The target is a DUF2283 domain-containing protein from Methanosarcina. Its site is a patch of largely hydrophobic strands bordered by loops rich in acidic and polar residues, and the binder is an antibody Fv. All structures and effects on binding described here are computed rather than measured, so they may be mistaken.

Target sequence: MQKGDRKQMSDFKREINLWNYDAETDILFFRDNRIKYHSSILLGDLIVELDETETPMGMELLNASVNFRISKTVLRNIKKISAEVDISKEEIKVKMKIFVISRNARIEKVSTAFGINDINLQPVQTAMVY

Starting antibody: VH: QVQLQESGPGLVKPSETLSLTCTVSGFSVSSSHWHWVRQAPGKGLEWLGVILRKGKTFYNTPFTSRLTISVDTSKNQFSLKLSSVTAADTAVYYCARLYTQAFDHWGQGTLVTVSS VL: EIVLTQSPDFQSVTPKEKVTITCRASQSVGLYLHWYQQKPDQSPKLLIKHASTLESGIPSRFSGSGSGTDFTLTINSLEAEDAATYYCQQFSGRQWTFGQGTKLEIK

This is the structural model for those sequences.
């Protein structure tokens, strides 16, 4: 598929197809593995993975149980994952949301990350959904 | 190679405005984010504020009513104004660049003494 | 808001020894923790960014570790020129904060 000179869009929606939670390291990882990885940026505990156009395509969240304020056991039962990455000329904002099962109830947990766009990434808003 | 140089008066009277300029060479002031940091004699480093590439500013909380940071793109400079100074504002003042979330380049520092 | 507490405040050290300096954040800062060296009458110099990434040109005897709230700067086989004050620095909530500093002197 060729999309060479498409005009830049202010929003992208990506369907992620791979995720994993490793309780030993407490790392939550998700990405669209159909897209070639190019580079990463760090935002506190969050590593945002970028493709060659500098568009988000995946994430690693360190200390996931702490960031979502839930147990590692509950993190093994994630049912849905979504994230919004807003890259502006000055700032990068991320909102991550997971839906988990705890004590037979469906619970939504949100974690946010914030950084300064100090390497001049192109502005883009990207939604990632599992 | 990026270089930063602070300049301004070394002596300021109490209640007046401290005004400093950081001249940037080897890099465009409009392409990065710029910080001011100070260090009172014998004390630690104290972050004052930042001006972002598009002009948005964030100041350390105690300084929000007295501090102004601005950019002059025609001179490739950014500046600090701190109003209503007292002896407690006597310090070495540094300018610094933010890159990869850390301060990777610093000016040499300039001592400003607040005294009558 | 976020307070960085370094330990120790001061340490007299012998050349060739391993030196460890700690920095504790009052709340998690993730990997947004950086280390600076300031020699007498000089500007601060970036040593380590993102807790453990050594800045270009910094000797490999310096290393950093940690995440979240507890961070460590290590100098393996201290050299005389390492006599300086060391600061940790964090970023959170659009605020940058330094630790109070750790002064190393050669014995």
């Amino acid at each position: 598929m060729q999309k060479g000179d498409r005009k830049q869009m202010s929003d992208f929606k990506r369907e992620i197809n791979l995720w994993n939670y490793d309780a030993e390291t407490d790392i939550l990882f998700f990405r669209d593995n159909r897209i070639k990885y190019h580079s990463s940026i760090l935002l506190g505990d969050l590593i945002v993975e970028l493709d060659e156009t500098e568009t988000p395509m995946g994430m690693e969240l360190l200390n996931a149980s702490v960031n979502f304020r839930i147990s590692k056991t509950v993190l093994r039962n994630i049912k849905k994952i979504s994230a919004e990455v807003d890259i502006s000329k000055e700032e990068i904002k991320v909102k991550m949301k997971i839906f988990v099962i705890s004590r037979n109830a469906r619970i939504e947990k949100v974690s946010t990350a914030f950084g300064i766009n100090d390497i001049n990434l192109q502005p883009v808003q990207t939604a990632m959904v599992y | 190679q990026v270089q930063l140089q602070e300049s301004g008066p070394g002596l300021v009277k109490p209640s007046e405005t401290l005004s400093l300029t950081c001249t940037v060479s080897g890099f465009s002031v409009s392409s990065s984010h710029w910080h001011w940091v100070r260090q009172a004699p014998g004390k630690g480093l104290e972050w004052l504020g930042v001006i972002l590439r598009k002009g948005k500013t964030f100041y350390n909380t105690p300084f929000t009513s007295r501090l102004t940071i601005s950019v002059d793109t025609s001179k490739n400079q950014f500046s600090l104004k701190l109003s209503s100074v007292t002896a407690a504002d006597t310090a070495v003042y540094y300018c610094a660049r933010l890159y990869t979330q850390a301060f990777d380049h610093w000016g040499q520092g300039t001592l400003v003494t607040v005294s009558s | 808001e976020i307070v960085l507490t370094q330990s120790p405040d001061f340490q007299s050290v012998t050349p060739k020894e391993k030196v460890t300096i700690t920095c504790r954040a009052s709340q998690s800062v993730g990997l947004y923790l950086h280390w600076y060296q300031q020699k007498p009458d000089q500007s601060p110099k970036l040593l380590i960014k993102h807790a453990s990434t050594l800045e270009s040109g910094i000797p490999s005897r310096f290393s950093g570790s940690g995440s979240g709230t507890d961070f460590t700067l290590t100098i393996n086989s201290l050299e005389a020129e390492d006599a300086a004050t060391y600061y940790c620095q964090q970023f959170s909530g659009r605020q940058w904060t330094f630790g109070q500093g750790t002064k190393l002197e050669i014995k």

Residues are numbered sequentially along each chain, not by an antibody scheme. Antibody residues are labelled heavy or light, and residues without a chain label belong to the target. Each variant is compared with the parent sequence, meaning the best design so far.

The first variant changes light Leu31 to Tyr in CDR-L1, and the predicted effect is negative. A branched aliphatic side chain gives way to a larger ring bearing a hydroxyl. Neither the starting antibody nor this variant is placed reliably on the target, so contacts cannot explain the result.

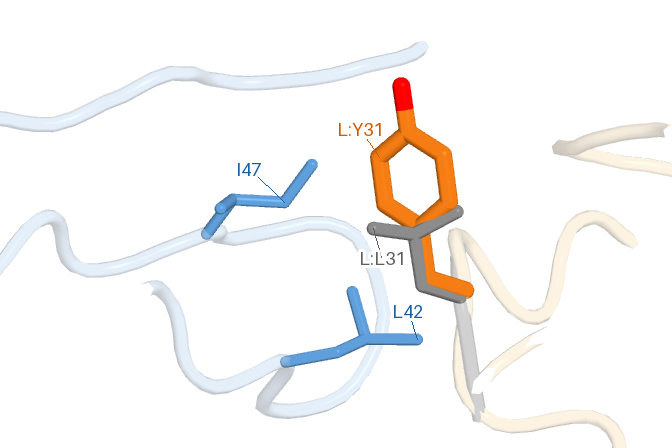
Light Leu31 to Tyr, with the old binder laid onto the new pose, the old side chain gray, the new one orange, and target Leu42 and Ile47 blue. Each close-up shows one of several predicted models, with close polar atoms joined by dashes; the text goes by what most predictions agree on, which may be fewer bonds.

Mutating light Leu31 to Phe also has a negative predicted effect. The binding geometry remains uncertain, but since Phe lacks the hydroxyl, that group alone is unlikely to explain the Tyr result.

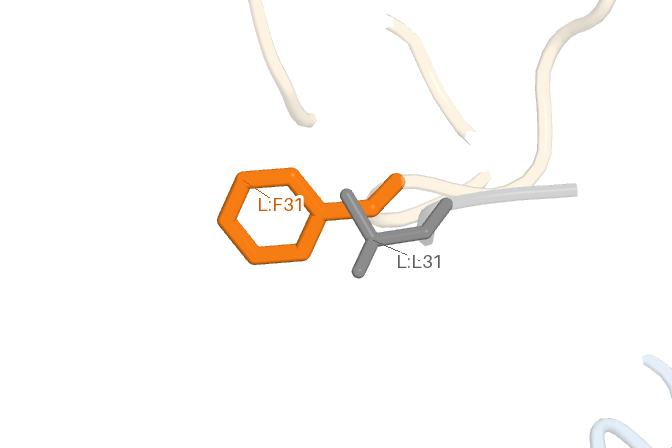
Light Leu31 to Phe, with the old binder laid onto the new pose and no target residue near enough to draw.

For heavy Gln101 to Tyr, in CDR-H3, the predicted effect is negative. A flexible amide becomes a rigid aromatic group, though without a dependable model of the complex the cost cannot be traced to any contact.

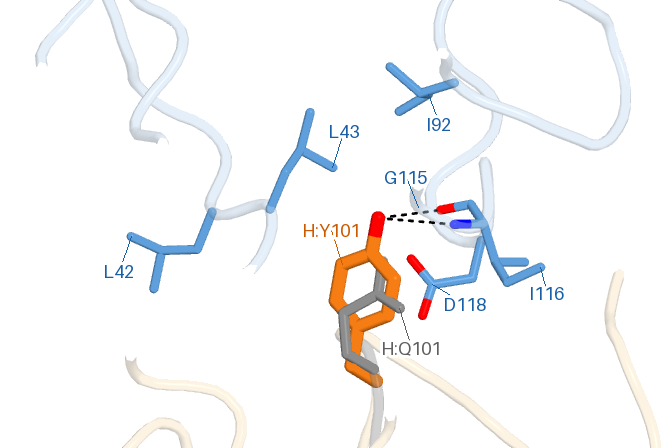
Heavy Gln101 to Tyr among target Leu42, Leu43, Ile92, Gly115, Ile116 and Asp118.

Heavy Gly55 to Pro, in CDR-H2, is predicted to be about neutral. Proline restricts the backbone far more than glycine, but the placement is too uncertain to show why it is tolerated. The parent sequence keeps glycine.

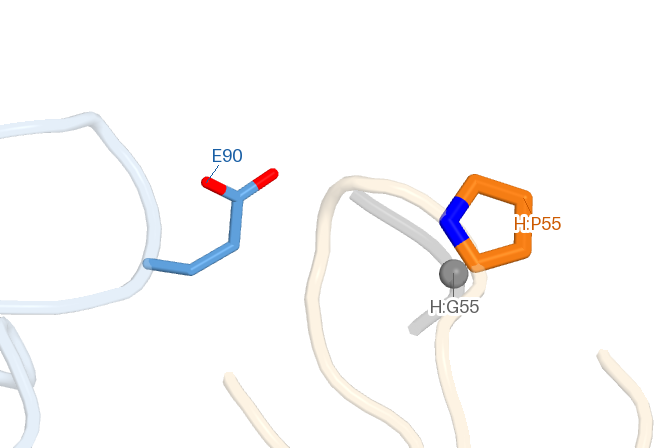
Heavy Gly55 to Pro beside target Glu90.

In CDR-L3, light Phe91 to Asn gives a negative predicted effect. Replacing the ring with a small amide removes hydrophobic surface, although the unresolved pose leaves open what that surface touches.

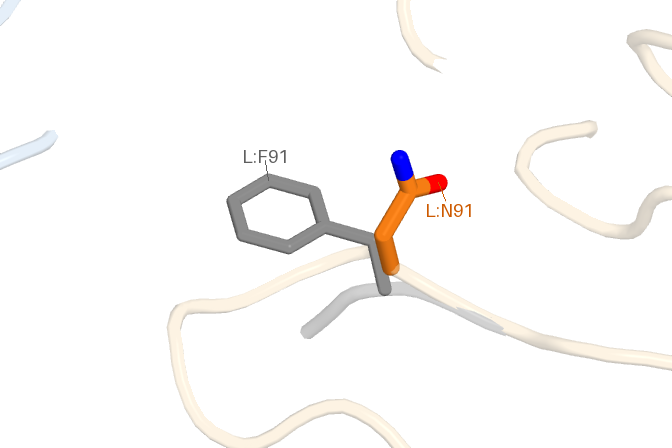
Light Phe91 to Asn, with the old binder overlaid on the new pose and no target residue within drawing range.

With light Leu31 to Gly, the predicted effect is again negative, and there is still no trustworthy pose to interpret. In this background, leucine ranks above both larger aromatic residues and the absence of a side chain.

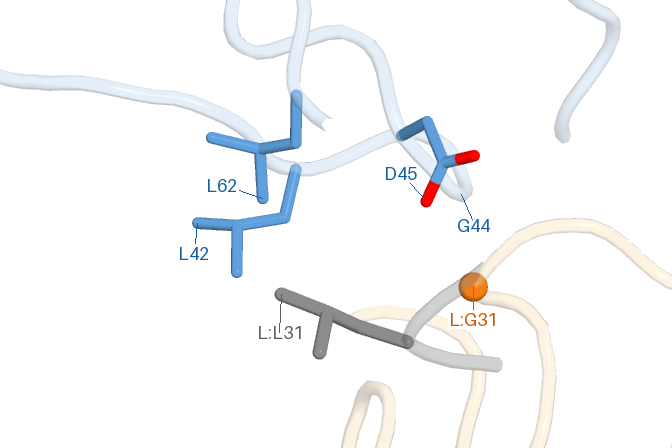
Light Leu31 to Gly near target Leu42, Gly44, Asp45 and Leu62.

Changing heavy Phe58 to Tyr in CDR-H2 has a positive predicted effect. The antibody now takes a defined position, in which the added hydroxyl forms a hydrogen bond with target Glu91. Tyrosine keeps the ring while offering a donor to the carboxylate, which plausibly helps anchor this loop at an acidic edge of the site. This variant becomes the parent sequence.

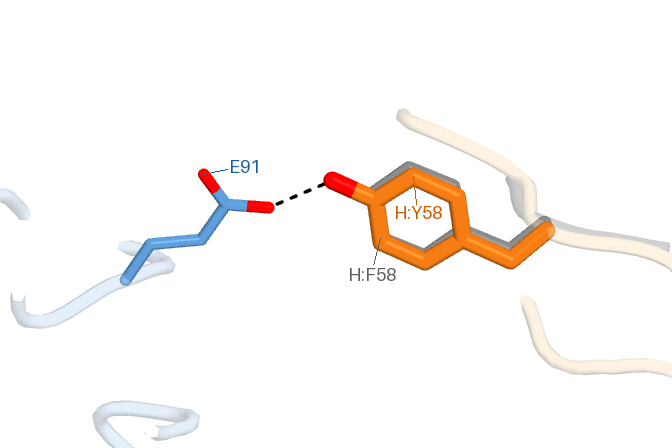
Heavy Phe58 to Tyr beside target Glu91.

For heavy Leu98 to Ser, in CDR-H3, the predicted effect is strongly positive. Leucine lies against target Ile116 and Asp118, presenting hydrocarbon to a charged group. Serine stays in contact with Asp118 and hydrogen-bonds to it. The backbone of heavy Tyr99 also gains a bond to Asp118, and heavy Gln101 settles against Ile116, while light Tyr32 loses its bond to the Leu42 backbone. The small polar side chain probably lets the loop close around the aspartate. The mutation is carried forward alongside heavy Tyr58.

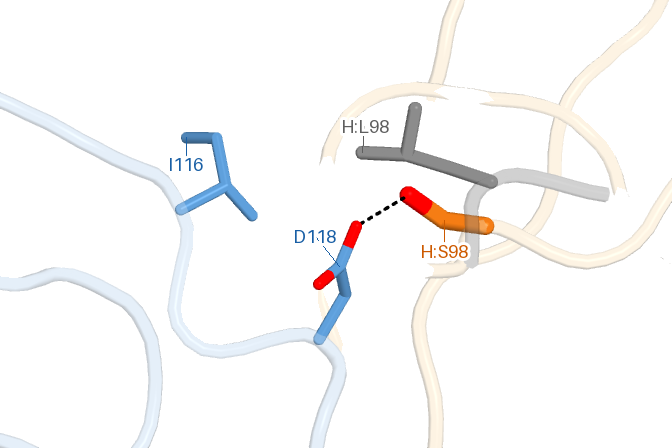
Heavy Leu98 to Ser with target Ile116 and Asp118.

Light Tyr32 to Glu, in CDR-L1, has a negative predicted effect. Tyrosine rests on target Leu43 and Gly44 and hydrogen-bonds to the Phe114 backbone, whereas glutamate only bonds to the Gly44 backbone. Light Phe91 gains contact with Gly115, but packing is lost between heavy Ser98 and Asp118 and between heavy Gln101 and Ile116. A carboxylate seems a poor substitute for a ring on this mostly nonpolar surface.

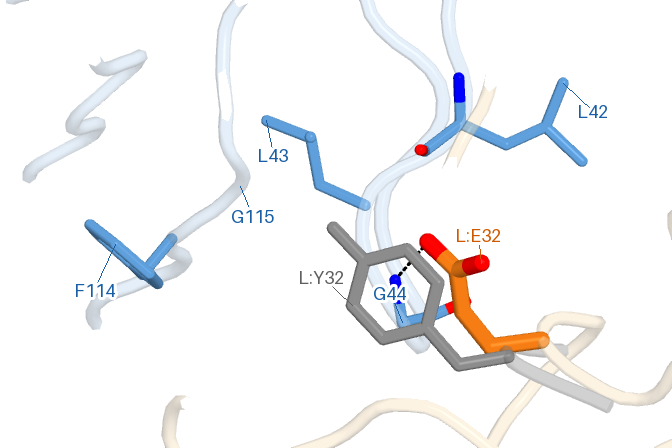
Light Tyr32 to Glu with target Leu42, Leu43, Gly44, Phe114 and Gly115.

In CDR-H1, heavy His33 to Asn produces a strongly negative predicted effect. Histidine contacts target Glu90, Ile116 and Asp118 and bonds to the Asn117 backbone, while asparagine only grazes Ile116 and Asp118. Heavy Ser98 loses both its hydrogen bond and its packing with Asp118, and heavy Arg53 no longer lies against Lys89. New contacts, including heavy Tyr99 against Asp118 and a bond from light Ser28 to Asp45, apparently do not compensate.

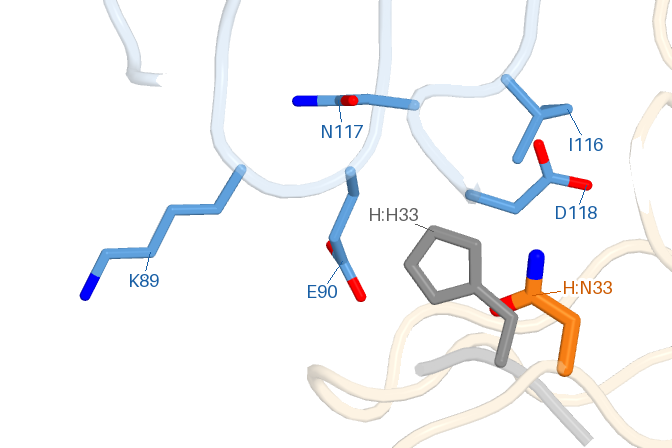
Heavy His33 to Asn among target Lys89, Glu90, Ile116, Asn117 and Asp118.

Light Leu31 to Tyr is tried again on the current parent sequence, with a negative predicted effect. Either side chain can lie against target Leu42 and Leu62, but tyrosine loses the backbone-to-backbone hydrogen bond with Gly44. Neighbouring light Tyr32 moves its hydrogen bond from the Phe114 backbone to that of Leu42. Heavy Tyr58 gains packing with Phe114, while heavy Gln101 loses it with Ile116. The bulkier residue may push CDR-L1 out of register.

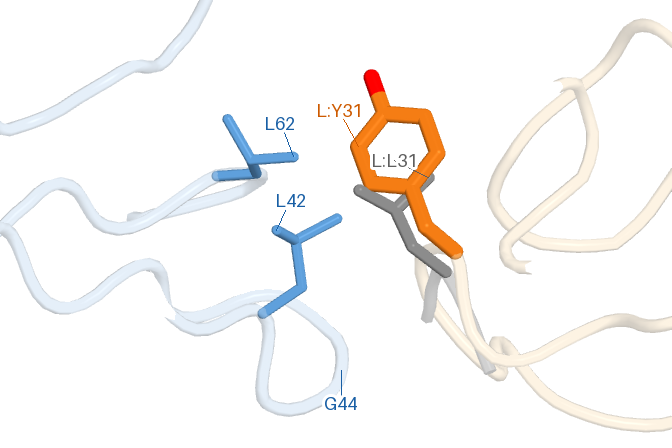
Light Leu31 to Tyr with target Leu42, Gly44 and Leu62.

The predicted effect of heavy His33 to Ala is positive. Alanine gives up the histidine contacts and merely brushes target Ile116 and Asp118. Heavy Ser32 gains a hydrogen bond to the Asp118 backbone, while heavy Arg53 loses its bond to the Asn117 backbone.

Alanine and asparagine make similarly little direct contact, so their opposite outcomes probably arise from their neighbours. With alanine, heavy Ser98 keeps its hold on Asp118, suggesting that a methyl group leaves room for a polar network that the amide disturbs. Heavy Ala33 joins heavy Tyr58 and heavy Ser98 in the parent sequence.

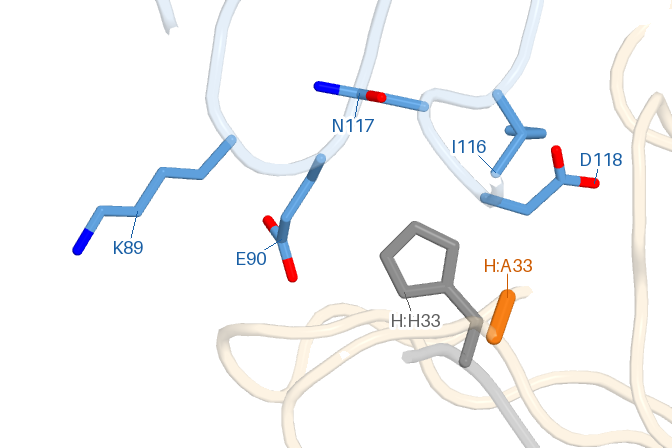
Heavy His33 to Ala among target Lys89, Glu90, Ile116, Asn117 and Asp118.

Mutating heavy Lys54 to Asn in CDR-H2 has a negative predicted effect. Lysine lies along target Lys89 and Glu90 and bonds to Glu90 through its backbone. Asparagine still touches Glu90 but bonds through its side chain instead, and the backbone bonds from heavy Gly55 and heavy Lys56 to Glu90 disappear. The salt bridge with Glu91 passes from heavy Lys56 to light Arg94. The likely cost is disruption of the backbone cradle around Glu90, perhaps compounded by less positive charge near an acidic loop.

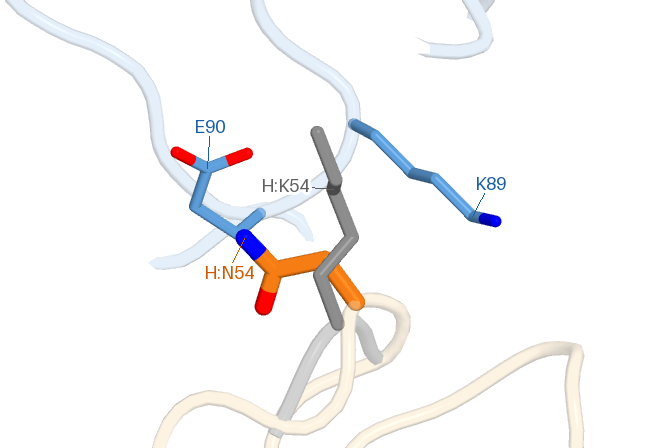
Heavy Lys54 to Asn beside target Lys89 and Glu90.

Light Trp96 to Met, in CDR-L3, comes out negative in the prediction. The broad indole presses against target Ile116, whereas methionine makes no persistent contact. Heavy Ser32 also loses its bond to the Asp118 backbone. Despite gains elsewhere, such as heavy Tyr58 meeting Phe114, hydrophobicity without the size and shape of the ring appears insufficient here.

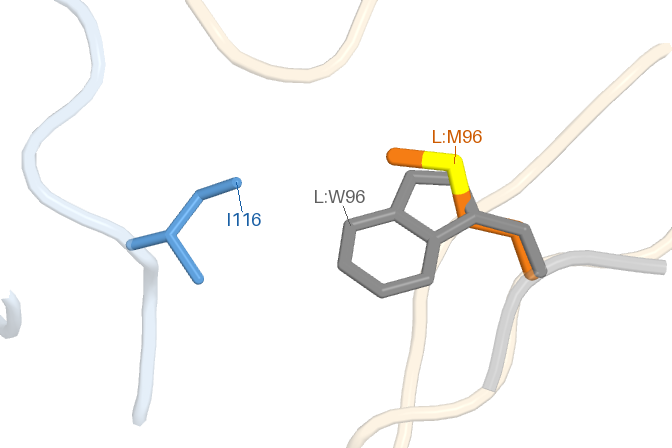
Light Trp96 to Met beside target Ile116.

For light Phe91 to His, the predicted effect is strongly negative. Phenylalanine sits against target Phe114 and Ile116, but histidine holds no stable contact. Heavy Gln101 loses its packing with Ile116, heavy Ser32 loses its bond to Asp118, and heavy Lys56, now against Glu91, comes close to the like charge of Lys93. Together with the earlier Asn variant, this suggests that the position needs a nonpolar side chain, and that a polar ring does not suffice.

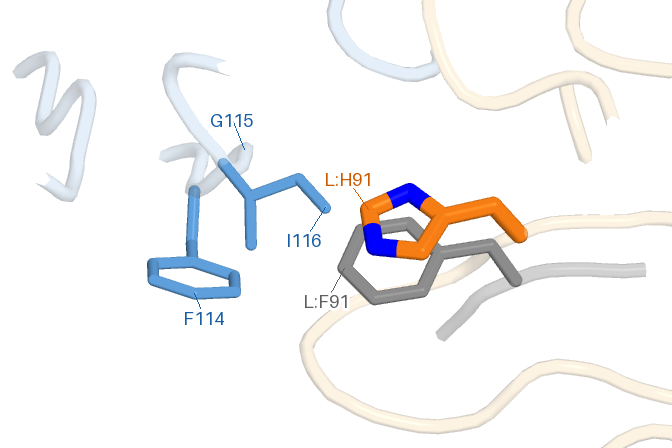
Light Phe91 to His with target Phe114, Gly115 and Ile116.

Light Leu31 to His has an essentially neutral predicted effect. Histidine preserves the packing with target Leu42 and Leu62 and the backbone bond to Gly44. It adds a hydrogen bond to Asp45, and light Tyr32 gains a bond to the Gly44 backbone. These additions bring no clear benefit, possibly because the polar groups must give up water to form them. The parent sequence retains leucine.

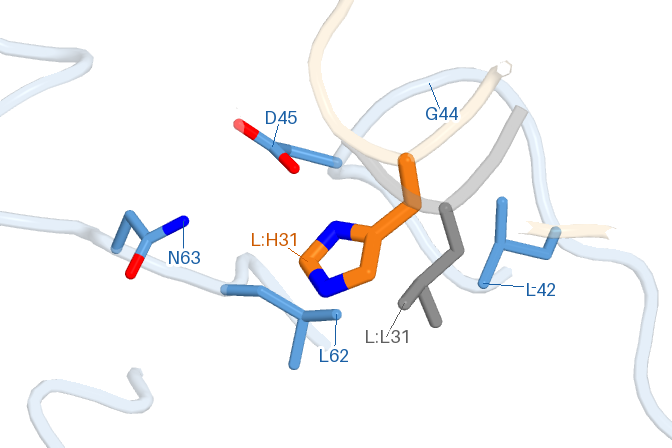
Light Leu31 to His with target Leu42, Gly44, Asp45, Leu62 and Asn63.

Changing light Tyr32 to Lys gives a strongly negative predicted effect. In this parent sequence, tyrosine spans target Leu42, Leu43 and Gly44 and bonds to the Phe114 backbone. Lysine keeps only the Gly44 contact, and light Leu31 loses its backbone bond to Gly44, although light Phe91 picks up Gly115. Since both charges fare poorly here, the likely problem is trading a ring for a charged side chain of either sign.

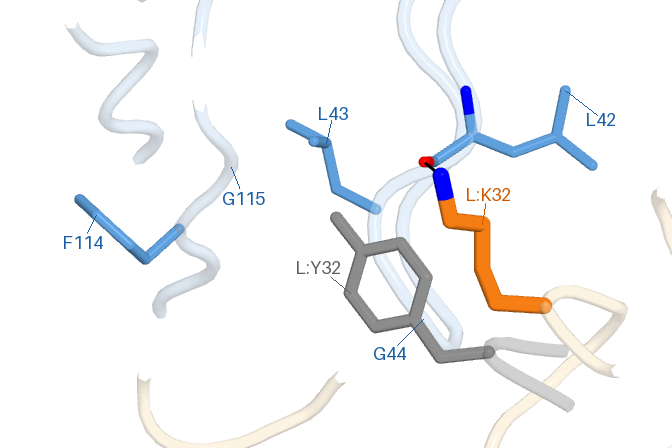
Light Tyr32 to Lys with target Leu42, Leu43, Gly44, Phe114 and Gly115.

The best design overall combines heavy Phe58 to Tyr, heavy Leu98 to Ser and heavy His33 to Ala, with the light chain unchanged. Relative to the start, the predicted effect is strongly positive, and the interface is modelled with confidence.

Final antibody: VH: QVQLQESGPGLVKPSETLSLTCTVSGFSVSSSAWHWVRQAPGKGLEWLGVILRKGKTYYNTPFTSRLTISVDTSKNQFSLKLSSVTAADTAVYYCARSYTQAFDHWGQGTLVTVSS VL: EIVLTQSPDFQSVTPKEKVTITCRASQSVGLYLHWYQQKPDQSPKLLIKHASTLESGIPSRFSGSGSGTDFTLTINSLEAEDAATYYCQQFSGRQWTFGQGTKLEIK

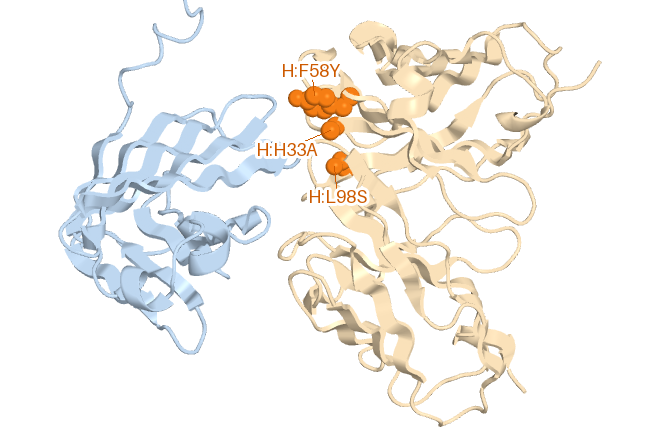
The whole final complex, with the target pale blue, the antibody pale orange, and heavy Ala33, heavy Tyr58 and heavy Ser98 as orange spheres.

Against this target, the predictions favor a heavy chain that supplies hydrogen bonds to acidic side chains. Target Asp118 is met by small, polar heavy Ser98 and the backbone of heavy Tyr99 through heavy Gln101, with alanine preferred at nearby heavy position 33. Target Glu90 is cradled by the backbone of heavy Arg53 through heavy Lys56, while Glu91 pairs with heavy Lys56 and the hydroxyl of heavy Tyr58.

On the light chain, they favor close coverage of the hydrophobic strands: light Phe91 and light Trp96 against target Ile116, and light Tyr32 across Leu42 to Gly44. Light position 31 suits a medium-sized residue, leucine or histidine, that reaches Leu42 and Leu62 while keeping the backbone bond to Gly44.

The predictions disfavor charge at light position 32, polar residues at light 91, methionine at light 96, and glycine, phenylalanine or tyrosine at light 31. They also count against leucine at heavy 98, asparagine at heavy 33 or 54 and, in the starting background, tyrosine at heavy 101. A new hydrogen bond is not enough by itself, and the favored designs keep the backbone bonds around Gly44, Glu90 and Asp118 intact.